# Editing a nanobody against a Streptomyces VOC family protein

The surface covered by the nanobody combined an exposed strand, a neighbouring helix and nearby loops of its target, a VOC family protein from an unclassified Streptomyces. All structures and binding effects described here were inferred by computation, not observed.

Target sequence: MTILKTYARLWTDDLDRALPLLEQLTGEQPHLRLAFHTVGLAAIGDFLVIAGPAEERAKYSHASATVVVEDLDALQAALVSAEATITTPVTDGPTGRFLYARHADGAGVEYVEWNPELVRRLIRA

Starting nanobody: QVQLVESGGGSVQAGGSLRLSCVASGDTRTIFILGWFRQAPGKEREGVAALNSIDGKTYYADSVKGRFTVSLDNAKNTVYLQMNSLKPEDTALYYCAASNVINIDLLDVKNWTYWGQGTQVTVSA

Backbone model:
Amino acid sequence: MTILKTYARLWTDDLDRALPLLEQLTGEQPHLRLAFHTVGLAAIGDFLVIAGPAEERAKYSHASATVVVEDLDALQAALVSAEATITTPVTDGPTGRFLYARHADGAGVEYVEWNPELVRRLIRA
Amino acid sequence: QVQLVESGGGSVQAGGSLRLSCVASGDTRTIFILGWFRQAPGKEREGVAALNSIDGKTYYADSVKGRFTVSLDNAKNTVYLQMNSLKPEDTALYYCAASNVINIDLLDVKNWTYWGQGTQVTVSA
């Protein structure tokens, strides 16, 4: 259930146009890049930038954060006990397993359990 | 950045074997996919084999499946291509390549971020 990393989500139509400002502000380069369906993603500092055509990235705009956790099954149990709604069930993705939840207060969040090697490289390096 | 240096090329008779090596240096934490491409004279560069360093999955072109094996030594930052049962049609300049993007189209040359200089493999009849 341990939270390993929290990202604030940002949406753009073009990663290459969005990243230079974030590189300047964070002093970092992206540490994770991936393609997922019709969007591209880049993690930089504590931001997750989601890029694509407006209608494609809008599919992800209901969640304001992406939270990397150590144990997604334990997290899901805690969310359900706190009366959150699971709006996307546990699904395999390129970095590991993820789900989307709406908390009882209305907050939308993606929760992701990364592959252990990705945790080793990017969290515990 | 990342530098890729290939070695192990040479001349061999049909039916023989060669093992190519590619040493990666620089900031390799974000190198998620490693692979091998080849280019014969007058032909376009084509994908041969790839390895996802996060989950260990491997991918092969149909023309080499069962004969070539890609592998990774994380401790040495070295990717290998073991080439067995070589044929004259395997004659080409072999390139090591790497990507900082997870979940790319492995056969599309433009999805690969870093390239080595190439090592020549010549297979005589």
């Amino acid at each position: 259930m341990t939270i390993l990393k929290t990202y604030a989500r940002l949406w753009t139509d073009d990663l290459d146009r969005a990243l230079p400002l974030l590189e300047q502000l964070t002093g970092e380069q992206p540490h994770l890049r991936l393609a997922f369906h019709t969007v591209g993603l880049a993690a930089i500092g504590d931001f997750l930038v989601i890029a694509g055509p407006a209608e494609e990235r809008a599919k992800y705009s209901h969640a304001s954060a992406t939270v990397v956790v150590e144990d997604l099954d334990a997290l899901q149990a805690a969310l359900v006990s706190a009366e959150a709604t699971i709006t996307t069930p546990v699904t395999d993705g390129p970095t590991g397993r993820f789900l989307y939840a709406r908390h009882a207060d209305g907050a939308g969040v993606e929760y992701v359990e990364w592959n252990p090697e990705l945790v080793r490289r990017l969290i515990r390096a | 950045q990342v530098q890729l240096v290939e070695s192990g090329g040479g001349s061999v008779q049909a039916g023989g074997s060669l093992r190519l090596s590619c040493v990666a240096s620089g900031d390799t934490r974000t190198i998620f996919i490693l692979g091998w491409f080849r280019q014969a004279p007058g032909k376009e560069r084509e994908g041969v084999a790839a390895l996802n360093s996060i989950d260990g999955k491997t991918y092969y072109a149909d023309s080499v499946k069962g004969r070539f094996t890609v592998s990774l030594d994380n401790a040495k930052n070295t990717v290998y291509l073991q080439m067995n049962s070589l044929k004259p049609e395997d004659t080409a300049l072999y390139y090591c390549a790497a990507s900082n993007v997870i979940n790319i189209d492995l056969l599309d040359v433009k999805n690969w971020t870093y390239w080595g200089q190439g090592t020549q493999v010549t297979v005589s009849a």

Numbering is sequential along each chain and follows no antibody scheme. Initially, the binder's CDR3 lay along target strand residues L32 to A35, CDR2 met the target helix around E117 and R121, and CDR1 touched both elements. Each round edited the working design, the best obtained up to that point.

## Round 1: I to P at position 54

Proline replaced the binder's I54, in CDR2, which had rested against target N115, E117 and R121. Predicted affinity declined from that of the working design. Proline touched only target L118, and binder S53 lost its backbone hydrogen bond to target R121, suggesting that the rigid ring distorted the loop. Isoleucine was retained.

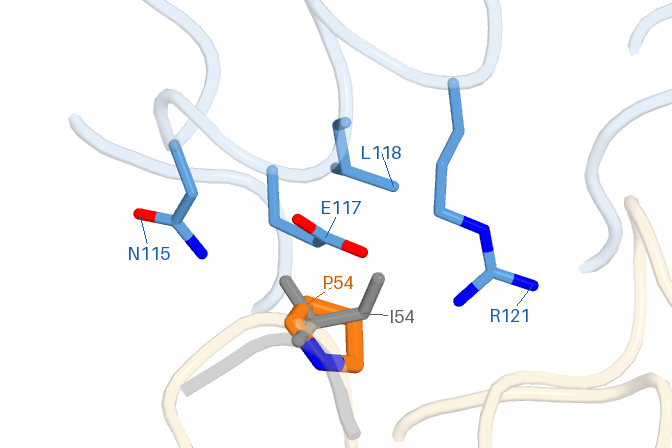
I to P at position 54, with the old side chain gray, the new one orange, and target N115, E117, L118 and R121 blue. Dashes in these pictures mark polar contacts in a single prediction; only those that persist from model to model count as bonds in the text.

## Round 2: I to T at position 102

Threonine replaced CDR3 residue I102, which had touched target L32 and paired its backbone with target R33 and A35. Modelled engagement was greatly reduced, and the edit was discarded. No reliable binding pose emerged. Threonine keeps isoleucine's branching but is smaller and polar, which probably suited this hydrophobic patch poorly.

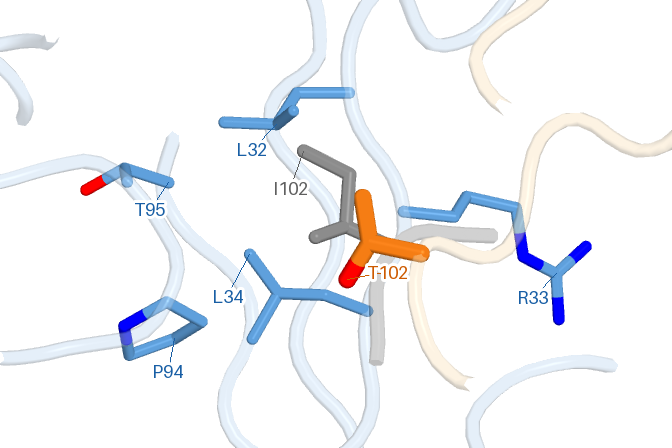
I to T at position 102, with target L32, R33, L34, P94 and T95.

## Round 3: I to W at position 102

The same isoleucine, lying along the target strand beside L32, was changed to tryptophan. The edit was predicted to reduce affinity and was dropped. The ring reached additional target residues, including L34, P94 and T95, but backbone pairing with target A35 disappeared, as did binder V101's strand contacts. Its bulk may have pushed CDR3 out of position.

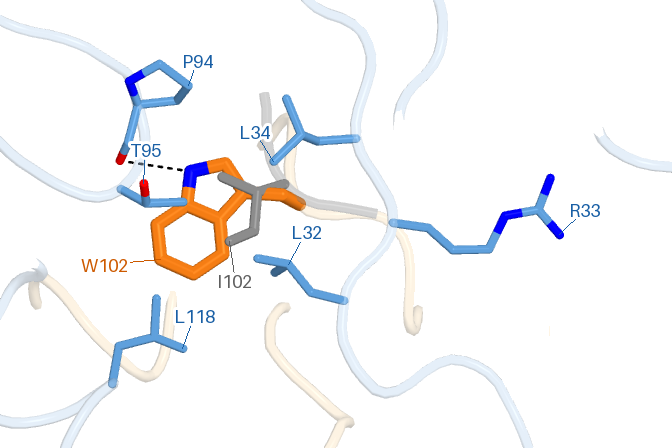
I to W at position 102, among target L32, R33, L34, P94, T95 and L118.

## Round 4: S to Y at position 53

Tyrosine replaced CDR2 residue S53, whose backbone and side chain had hydrogen-bonded to target R121. Computed affinity declined, so serine stayed. Tyrosine lay against target E117 and R121 without those bonds, and binder I54 lost contact with R121. Aromatic packing was apparently a poor substitute for a well-placed polar group.

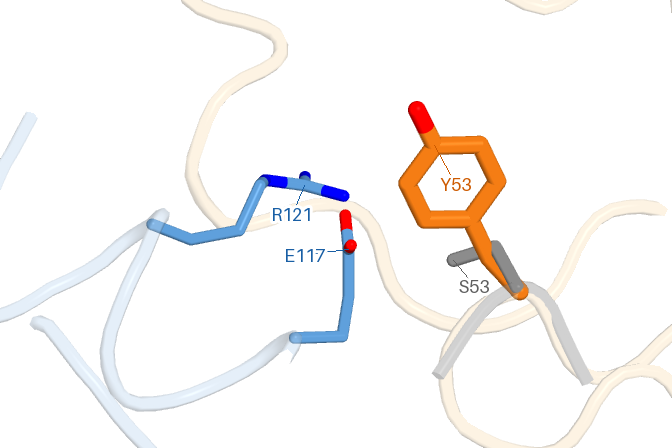
S to Y at position 53, beside target E117 and R121.

## Round 5: S to T at position 53

Binder S53, with its hydrogen bonds to target R121, was next changed to threonine. Predicted engagement improved relative to the working design, and the edit was carried forward. The same bonds persisted, so they did not explain the gain. Threonine's added methyl group may have steadied the hydroxyl in a useful orientation.

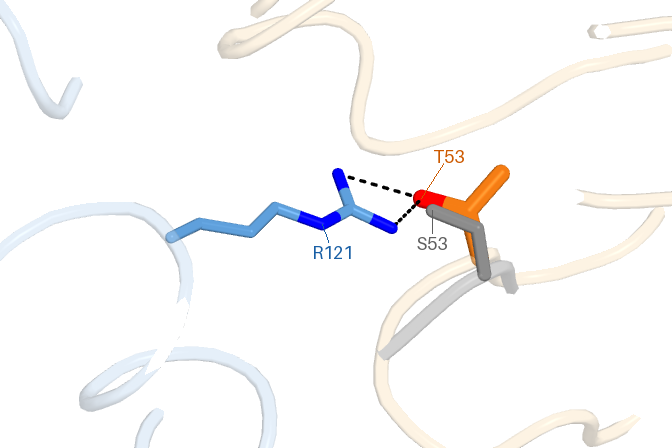
S to T at position 53, beside target R121.

## Round 6: I to R at position 102

Arginine replaced binder I102, which now touched target L32, L34 and P94 while pairing with the strand. The edit was predicted to weaken binding sharply and was rejected. The binder could not be placed with confidence. A long, charged side chain was probably ill suited to these nonpolar neighbours.

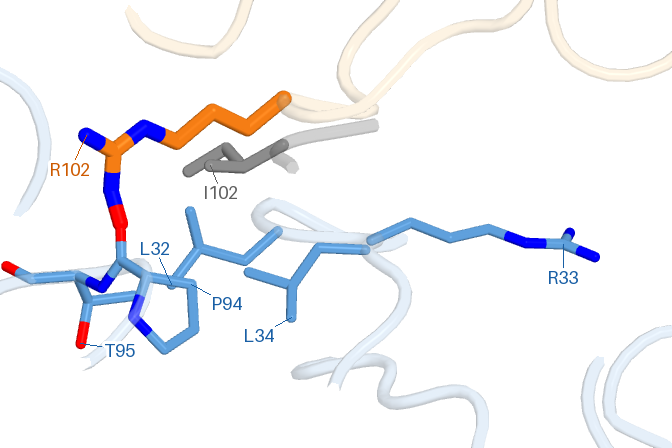
I to R at position 102, with target L32, R33, L34, P94 and T95.

## Round 7: I to Y at position 31

Tyrosine replaced CDR1 residue I31, whose backbone had hydrogen-bonded to target R121. Predicted affinity fell far below that of the working design, which kept isoleucine. That bond survived, but binder R29 lost its backbone bond to R121. In CDR3, N100 gained bonds to target P30 and R33 while I102 lost its pairing with target A35. The larger side chain may have rearranged the binding loops indirectly.

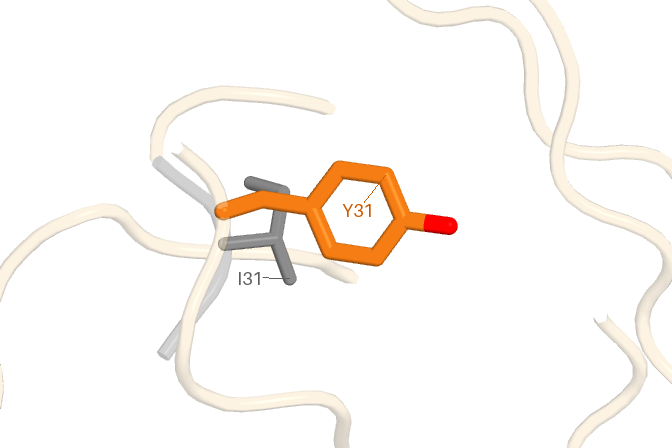
I to Y at position 31, with no target residue close enough to draw.

## Round 8: T to I at position 53

Binder T53, hydrogen-bonded to target R121, was changed to isoleucine. Modelled engagement was reduced, and threonine remained. Isoleucine only grazed target E117 and R121, and binder I54 lost its contacts with both. Since threonine and isoleucine branch alike, the missing hydroxyl was the likely cause.

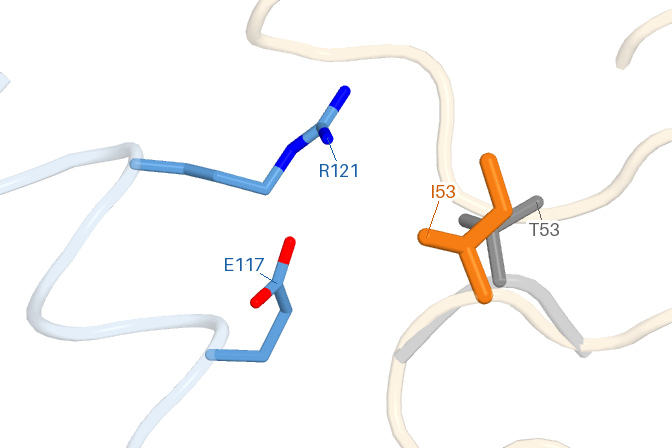
T to I at position 53, beside target E117 and R121.

## Round 9: I to L at position 54

Leucine replaced binder I54, then nestled against target N115, E117, L118 and R121. In the computed complex, this edit lowered affinity, and it was set aside. Leucine kept only the contacts with E117 and L118. As the side chains are isomers, the fit appeared to depend on shape as well as hydrophobicity.

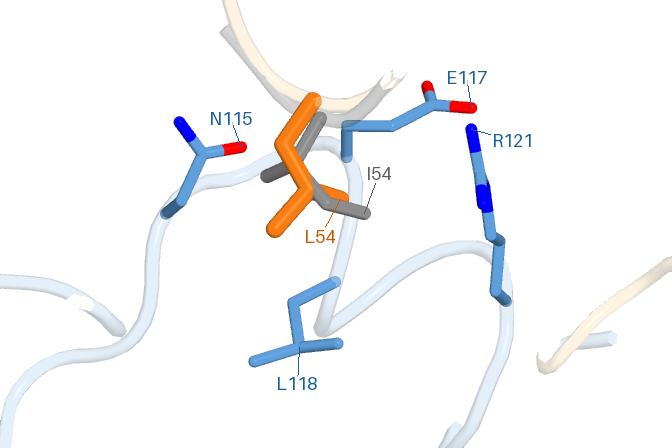
I to L at position 54, with target N115, E117, L118 and R121.

## Round 10: I to S at position 54

The same isoleucine, set against target N115 and the adjoining helix, was changed to serine. Predicted affinity declined steeply, leaving the working design unchanged. No dependable pose was obtained. A small polar residue presumably could not supply the packing surface that isoleucine had provided.

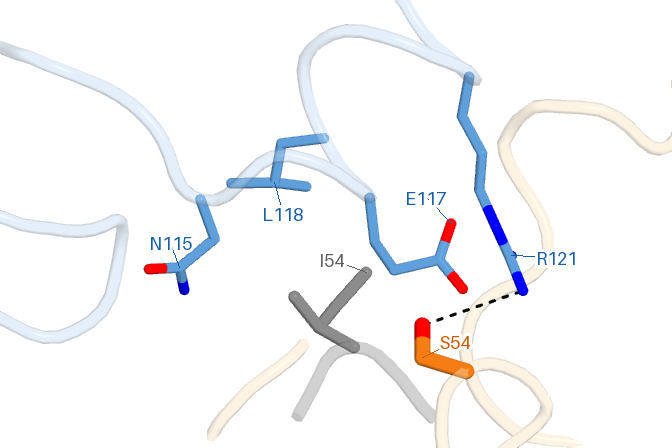
I to S at position 54, with target N115, E117, L118 and R121.

## Round 11: W to M at position 112

Methionine replaced CDR3 residue W112, which had made no persistent contact with the target. Modelled engagement improved, and the edit joined T53 in the working design. Methionine made no lasting contact either, so the interface offered no explanation. An effect on CDR3's own conformation was one possibility.

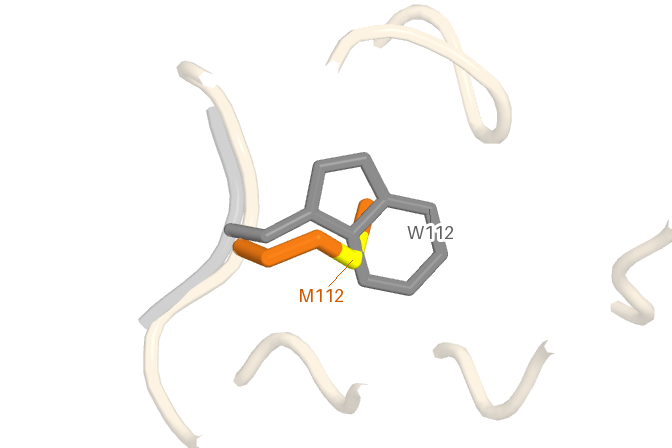
W to M at position 112, with no target residue near enough to show.

## Round 12: D to H at position 55

Histidine replaced CDR2 residue D55, which had only brushed target N115. The edit was predicted to reduce affinity and was not kept. Histidine touched N115 just as lightly, while binder I54 lost contact with target R121. Aspartate may have helped through its charge or by supporting the loop's shape.

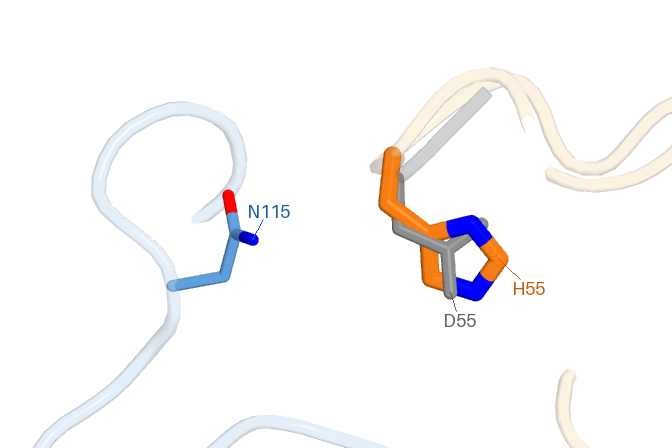
D to H at position 55, near target N115.

## Round 13: D to N at position 55

Binder D55, in marginal contact with target N115, was then changed to asparagine. Computed affinity declined, and aspartate stayed. Asparagine had no consistent target contact, and nothing else shifted. Because it is similar in size but neutral, both edits at this position pointed tentatively to a role for the carboxylate.

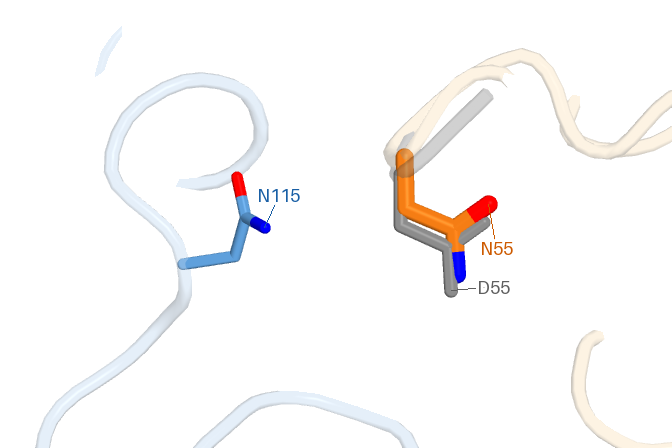
D to N at position 55, with target N115.

## Round 14: I to E at position 104

Glutamate replaced CDR3 residue I104, which had lightly touched target A35. Predicted engagement was comparable to that of the working design, which kept isoleucine. Glutamate grazed target H37, binder I102 lost contact with target L32 and P94, and binder N103 lost its hydrogen bond to target A35. The contacts did not reveal why these losses were tolerated.

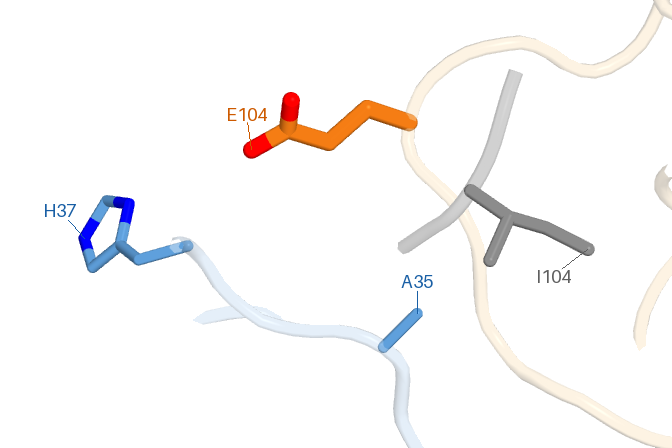
I to E at position 104, near target A35 and H37.

## Round 15: T to E at position 53

Glutamate replaced binder T53, which had hydrogen-bonded to target R121 through backbone and hydroxyl. The edit was predicted to enhance affinity and was carried forward with M112. A salt bridge to R121 replaced those bonds. In CDR1, T28 gained a backbone bond to the same arginine, and R29 gained packing and a hydrogen bond with target L122. These gains apparently outweighed the like charge of nearby target E117 and some lost packing by binder I54 and I102.

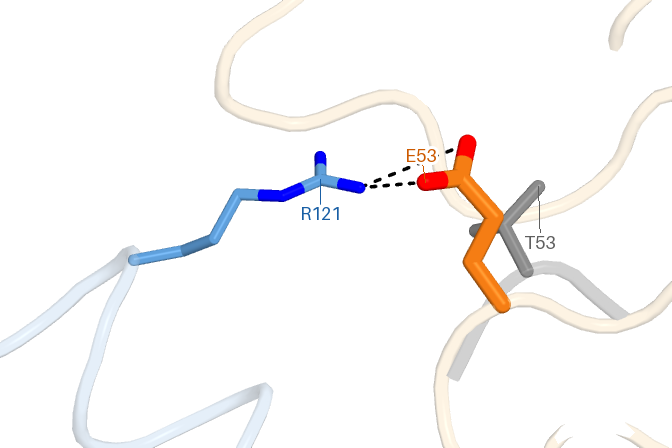
T to E at position 53, beside target R121.

## Round 16: I to E at position 104, alongside E53

Binder I104, still just brushing target A35, was changed to glutamate in the updated working design. Predicted affinity declined, and the edit was dropped. Glutamate hydrogen-bonded to target H37, but binder N103 again lost its bond to target A35, and binder R29 lost its hold on target L122. That hold had been absent in round 14, which may explain why the same edit was neutral there.

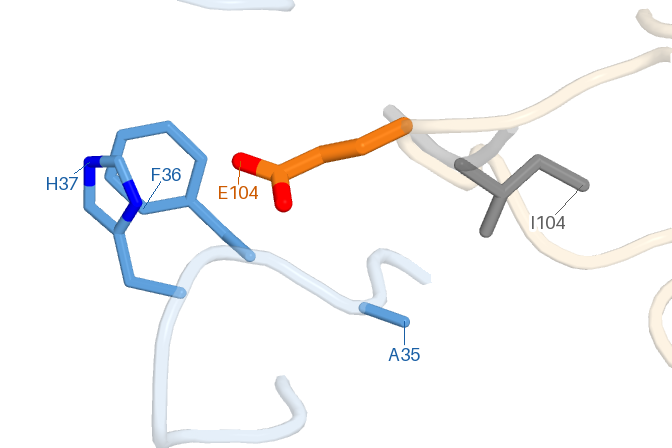
I to E at position 104, with target A35, F36 and H37.

## Round 17: N to H at position 103

Histidine replaced CDR3 residue N103, which had hydrogen-bonded to the backbone of target A35 and rested against A35 and P94. Modelled engagement was greatly reduced, so asparagine was retained. Histidine kept only the packing against A35, and binder R29 lost its contacts with target L122. The ring probably could not reproduce the amide's bonding geometry.

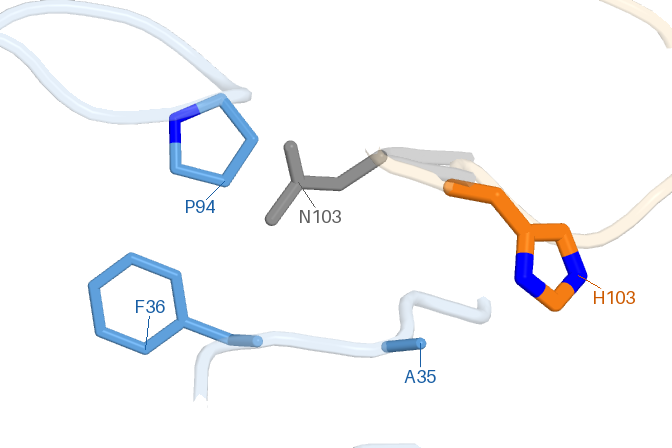
N to H at position 103, with target A35, F36 and P94.

## The resulting design

The best design came from round 15 and differed from the start by S to E at position 53 and W to M at position 112. Its predicted binding was far better than the starting nanobody's, although confidence in the modelled interface was moderate.

Final nanobody: QVQLVESGGGSVQAGGSLRLSCVASGDTRTIFILGWFRQAPGKEREGVAALNEIDGKTYYADSVKGRFTVSLDNAKNTVYLQMNSLKPEDTALYYCAASNVINIDLLDVKNMTYWGQGTQVTVSA

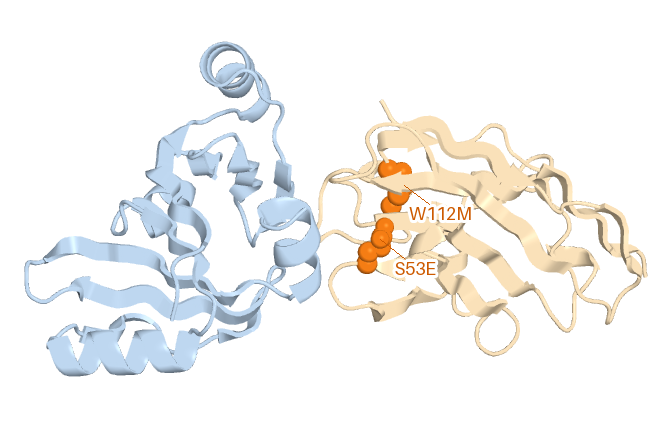
The final complex, with the target pale blue, the binder pale orange, and side chains that differ from the start as orange spheres.

## What this target wanted from a binder

At the target helix, the predictions favored polar partners for R121. The backbones of binder T28, R29 and I31 bonded to it, while binder F32 lay against target L118, R121 and L122. Binder position 53 did best with a side chain able to bond to the arginine: glutamate led, followed by threonine and serine. Beside it, position 54 preferred the hydrophobic, branched shape of isoleucine to leucine, proline or serine.

At the target strand, the predictions favored backbone pairing between binder I102 and target R33 and A35, flanked by the packing of binder V101 and the amide hydrogen bond of binder N103. Position 102 suited a medium-sized hydrophobic side chain, with tryptophan faring worse and threonine or arginine far worse.

The predictions also favored binder D55 and M112, although neither had much direct contact with the target. They argued against tyrosine at 31, tyrosine or isoleucine at 53, histidine at 103, and glutamate at 104 once E53 was present. Extra contacts generally failed to improve predicted binding when they cost existing hydrogen bonds, unless a strong partner such as the salt bridge to target R121 took their place.